# Side-chain changes in a minibinder against ricin B lectin

The target was ricin B lectin from Actinomycetes, possibly a single domain of it.

Target sequence: MGTAAFMLSVAGALTPASAAGADWMFYSGADNLKCLLGSTASNRAWVDTDCGAGAGPLWHWGTESNQWDGHTMKRLVSNANGGCLTTDSGAAQNDVYVAPCGNGRSGQFWTADGKYMQNQNHSYLSFSGVGAAIYTVTTLNENTCKWFDYVV

Starting binder sequence: MSEEAEFIANKADDFKELLEVFLNPNVSESTKKTVRKLAKKVIKDVGAISPAYGEAFSRLYAVVIEAAEGLDDEEDLKRVKERYERVLAELAQ

Every structure and binding effect described here was computed, not measured.

## The contacts around target F148 and Y150

The first variant made the binder change K41Q, and computed binding went up. In the binder's second helix, K41 had only grazed target Y150. In a shifted pose, glutamine rested against that ring and hydrogen-bonded to the backbone of target D149. Its neutral amide may have suited this mix of aromatic and backbone groups. This became the best design so far.

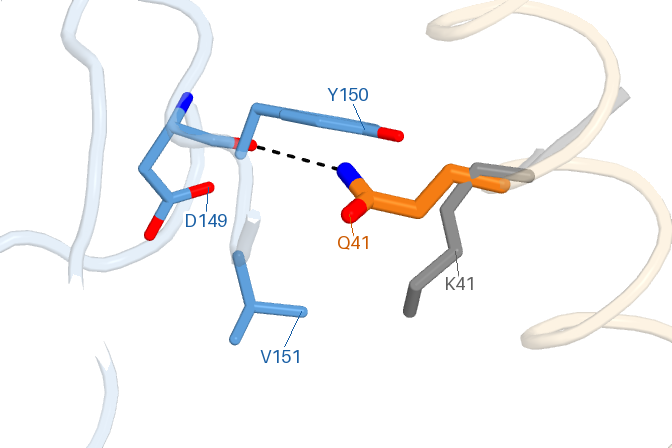
Binder K41Q beside target D149, Y150 and V151, with the old side chain gray, the new one orange and target residues blue. These views use one predicted model apiece and draw its polar contacts as dashes; the text follows the consensus of the predictions, so the two can differ.

With D14T/N24E/V27I/Q41L, the modelled interface deteriorated sharply. The binder adopted a different pose, losing the salt bridge from its D14 to target K146, the contact from its V27 to target N32, and the hydrogen bond to target D149. New salt bridges from binder E24 to target K115 and K146 apparently could not compensate. The changes were discarded.

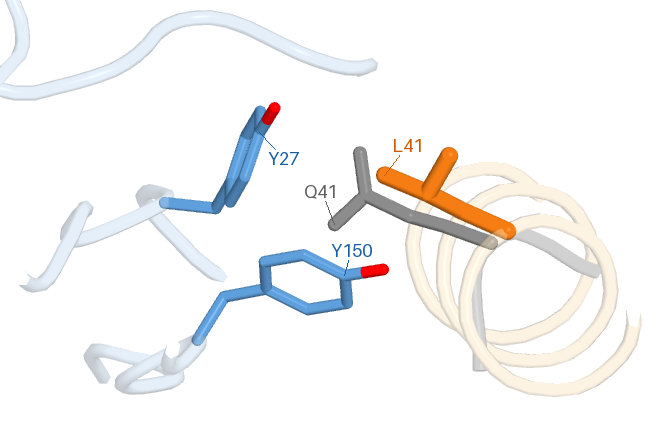
Binder Q41L near target Y27 and Y150, with the old binder overlaid on the new pose.

Q41I alone was far inferior by the score. Isoleucine still lay against target Y150, but its hydrocarbon side chain could not hydrogen-bond to target D149. As the pose shifted, binder V42 reached target Y150, while binder K37 and L38 lost some aromatic contacts. Hydrophobic contact alone seemed a poor substitute here, and glutamine stayed.

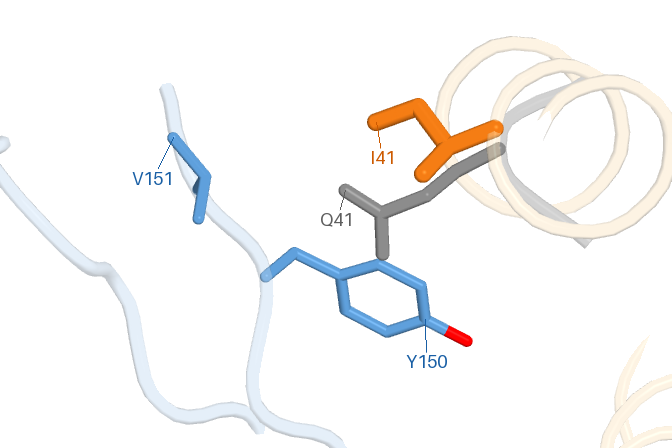
Binder Q41I near target Y150 and V151, with the old binder overlaid on the new pose.

E17M, in the binder's first helix, left computed binding about the same. Methionine leaned on target K146 and F148 as glutamate had, suggesting that a long side chain sufficed without the negative charge. The best design so far kept E17.

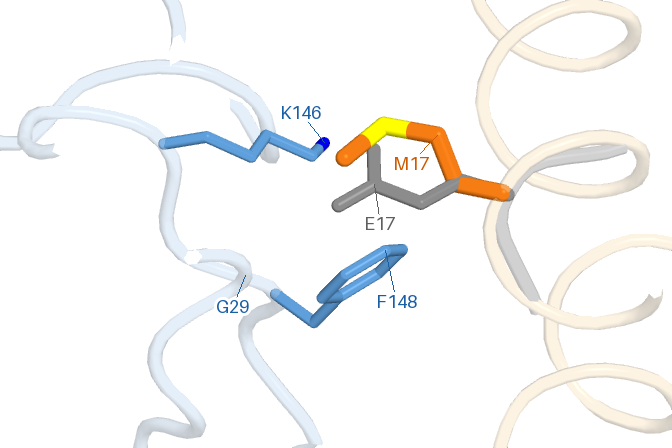
Binder E17M near target G29, K146 and F148, with the old binder overlaid on the new pose.

L18Y made the design much less likely to bind, by the model. Binder L18 had nestled against target L33 and F148, whereas the tyrosine variant could not be placed reliably. A larger ring with a polar tip may have fitted this hydrophobic spot badly. Leucine was retained.

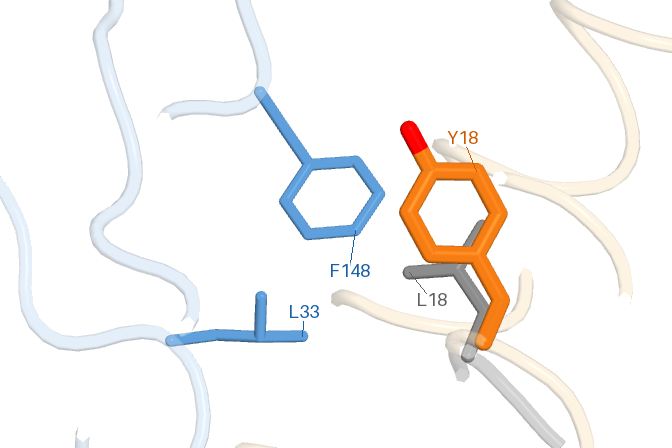
Binder L18Y near target L33 and F148, with the variant overlaid on the earlier pose.

The predicted effect of D14H/K37H/L38E/Q41F was strongly negative. No dependable pose emerged, and the variant was dropped. Binder L38 had sat among target Y27, L33, F148 and Y150, where burying a carboxylate would probably be costly. However, the other changes also replaced residues that made polar bonds, so the cause could not be isolated.

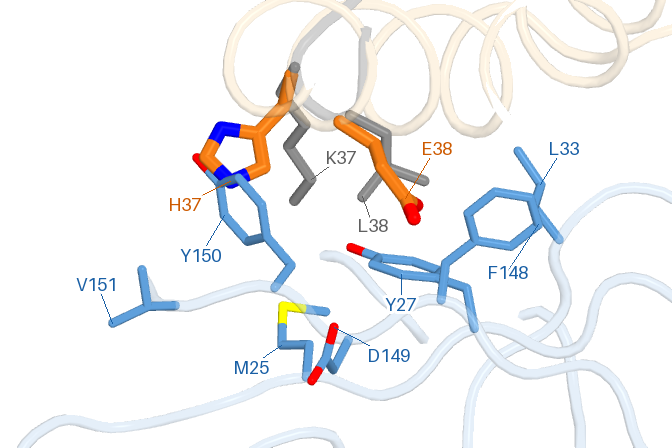
Binder K37H/L38E overlaid on the earlier pose, with target M25, Y27, L33, F148, D149, Y150 and V151.

Computed binding also fell steeply with D14A/E17P/L38V/Q41L, which was set aside. Its position on the target was uncertain. Alanine could not preserve the salt bridge to target K146, proline tends to disrupt helices, and valine offered less reach toward the target's aromatic rings. Any of these, or the loss of the glutamine, could have contributed.

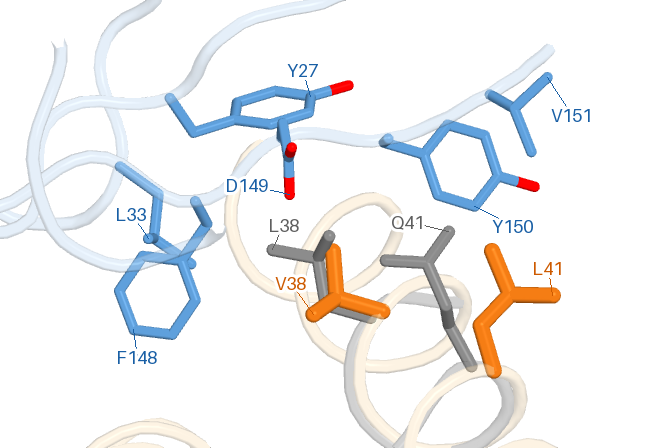
Binder L38V/Q41L overlaid on the earlier pose, with target Y27, L33, F148, D149, Y150 and V151.

K37M was roughly level with the best design so far by the score. Methionine gave up lysine's hydrogen bond to target Y27 but still lay against target Y27 and Y150. The useful feature therefore seemed to be a long chain alongside the rings. The change was not adopted.

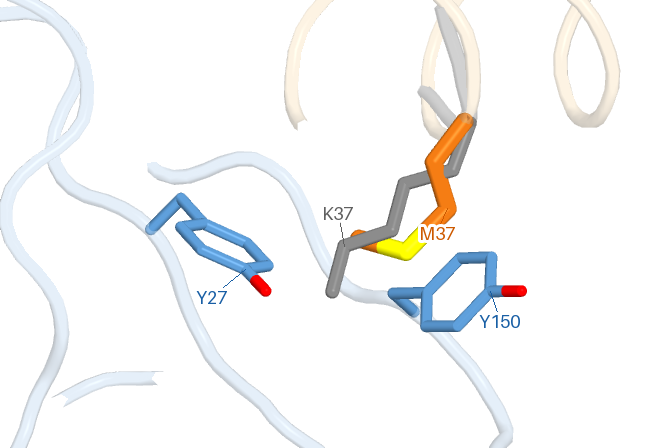
Binder K37M near target Y27 and Y150, with the old binder overlaid on the new pose.

## Along the binder's first helix

With E6R/V21M/S30K/K37R, the modelled interface improved. Binder E6 had lacked a steady partner, but R6 formed a salt bridge with target D113, touched target H71 and hydrogen-bonded to the backbone of target G70. Binder M21 met target L33, where valine had met target N32. Binder R37 kept the hydrogen bond to target Y27, and binder position 30 remained without steady contact.

The pose shifted too, bringing binder E3 to target T72 and binder F7 to target D113. Some contacts disappeared, including the hydrogen bond from binder Q41 to target D149. Wider engagement of the first helix plausibly outweighed those losses, though no single change could be credited. All four were carried forward in the new best design so far.

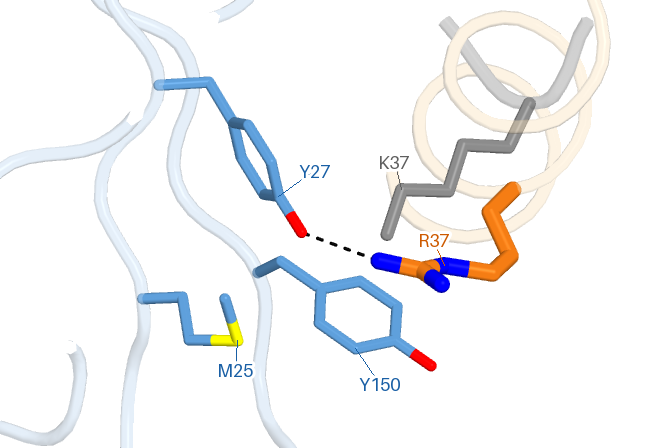
Binder K37R beside target M25, Y27 and Y150.

E3D/E4I/D13Q/V35I sent computed binding down sharply. The shorter binder D3 lost glutamate's hydrogen bonds to target T72, and neutral Q13 lost the salt bridge to target K115. Binder positions 4 and 35 had made only marginal contact. In the shifted pose, binder N10 also lost its hydrogen bonds to the backbone of target D113 and G114. A weakened polar network was a likely explanation, and the variant was rejected.

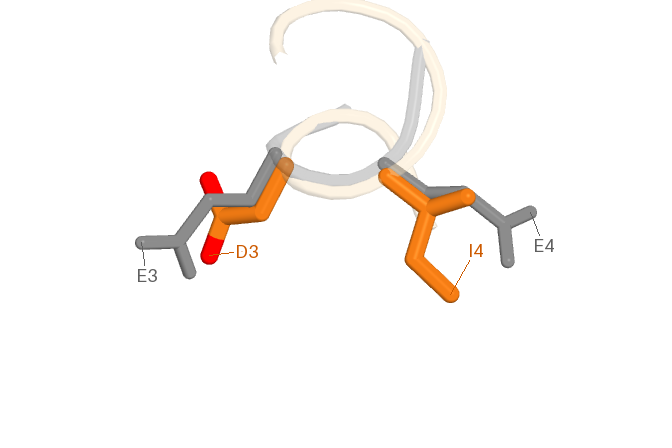
Binder E3D/E4I, with the old binder overlaid on the new pose and no target residue close enough to draw.

By the model, E3A/F7L/D14F/Q41K was far less likely to bind. Alanine lost the hydrogen bonds to target T72, and binder position 7 left target M7, L14 and D113 for V151. In a different pose, binder F14 met target Y27, F148 and Y150, without aspartate's bonds to target K115 and K146. Added aromatic contact apparently did not replace the polar anchors, and none of the changes was kept.

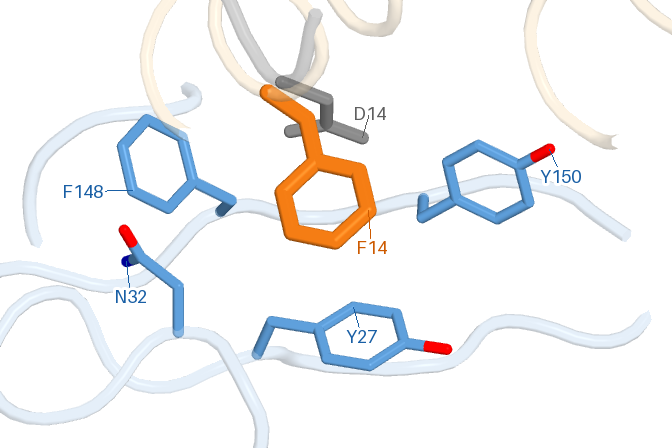
Binder D14F near target Y27, N32, F148 and Y150, with the old binder overlaid on the new pose.

F22M had a large negative predicted effect. Neither side chain touched the target steadily, so direct contacts did not explain it. Elsewhere, binder N10 lost its hold on target G114, and binder D14 its hydrogen bond to the backbone of target K115. The phenylalanine, which was retained, may have supported the helix from within the binder.

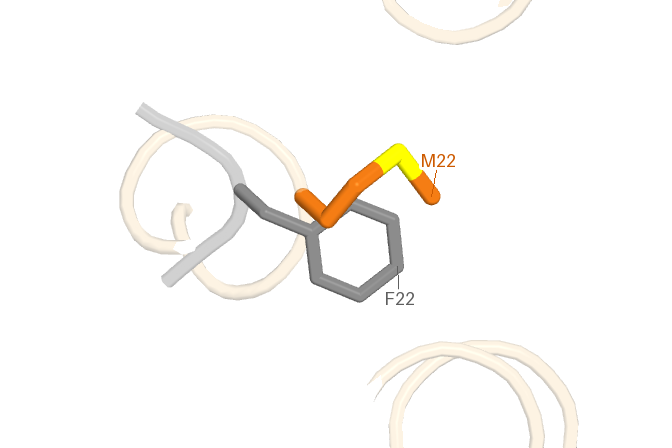
Binder F22M, with no target residue close enough to draw.

## The binder residues facing target D113 and Y150

R6E/M21V/R37K/Q41K proved far inferior by the score and was discarded. It restored the starting sequence except for S30K. Binder L18 regained target L33, but binder E6 had no steady partner, and the binder's E3 hydrogen bonds to target T72 and F7 contact with target D113 vanished. This suggested that S30K alone could not sustain the wider interface.

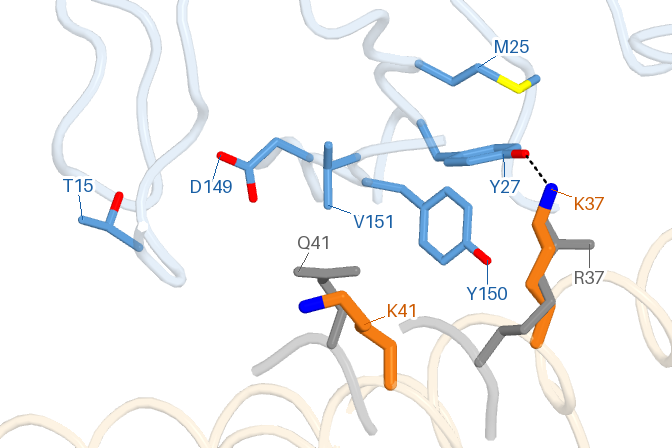
Binder R37K/Q41K beside target T15, M25, Y27, D149, Y150 and V151.

The modelled interface deteriorated greatly with E3N/E4D/F7R/L18R. Binder R7 gained a salt bridge to target D149, and binder R18 hydrogen-bonded to target N32 and Y150. Yet they gave up hydrophobic contacts with target M7, L14 and F148, while binder N3 no longer reached target T72. The new polar bonds seemed a poor trade, and the best design so far stood.

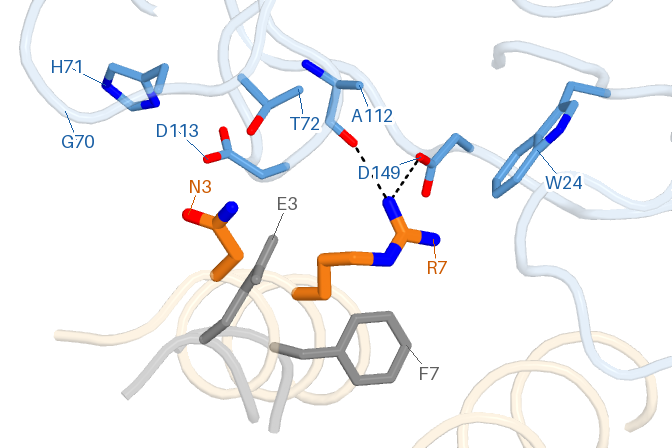
Binder E3N/F7R beside target W24, G70, H71, T72, A112, D113 and D149.

For R6E/F7R/E17N/Q41K, computed binding dropped heavily, and the changes were not kept. Without a trustworthy pose, only the earlier contacts offered clues. Binder E6 could have been repelled by target D113, and binder R7 replaced a ring beside target M7 and L14 with a charge.

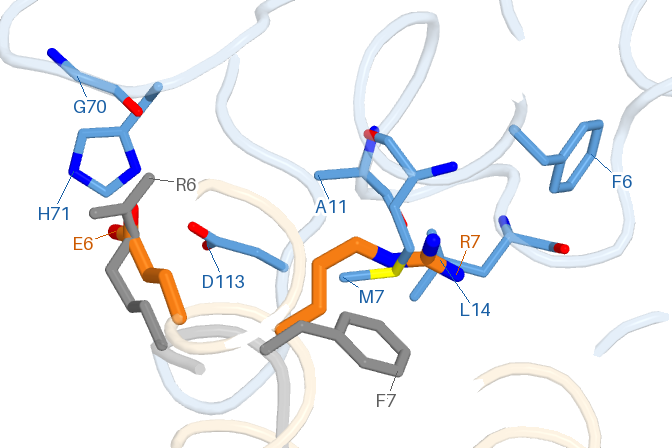
Binder R6E/F7R overlaid on the earlier pose, with target F6, M7, A11, L14, G70, H71 and D113.

## The whole interface

The best design overall carried E6R/V21M/S30K/K37R/K41Q and was far more likely to bind than the start, by the model, with a confidently predicted interface.

Final binder sequence: MSEEARFIANKADDFKELLEMFLNPNVSEKTKKTVRRLAKQVIKDVGAISPAYGEAFSRLYAVVIEAAEGLDDEEDLKRVKERYERVLAELAQ

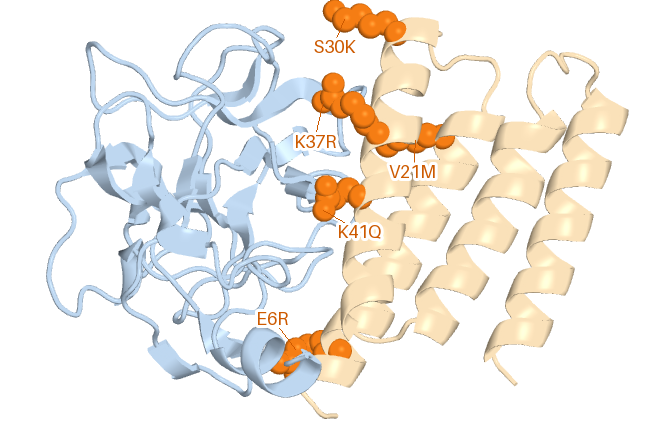
The final complex, with the target pale blue, the binder pale orange and side chains that differ from the start as orange spheres.

The predictions favored hydrophobic cover over target Y27, L33, F148 and Y150, supplied by binder L18, M21 and L38. Binder positions 17 and 37 carried long side chains, and each tolerated methionine when tested. At binder position 41, glutamine outperformed lysine and isoleucine, although its hydrogen bond did not persist.

Along the first helix, the favored design paired binder E3 with target T72, binder R6 with target D113, and binder N10 with the neighboring target backbone. The binder's acidic D13 and D14 met target K115 and K146, and its aromatic F7 covered target M7 and L14. Evidence for these pairings came from modelled contacts and grouped changes.

The predictions argued most directly against binder L18Y, Q41I and F22M, the last despite its lack of steady target contact. More tentatively, they discouraged charges at the binder's hydrophobic positions 7, 18 and 38, proline within a helix, and removal of the first helix's polar anchors.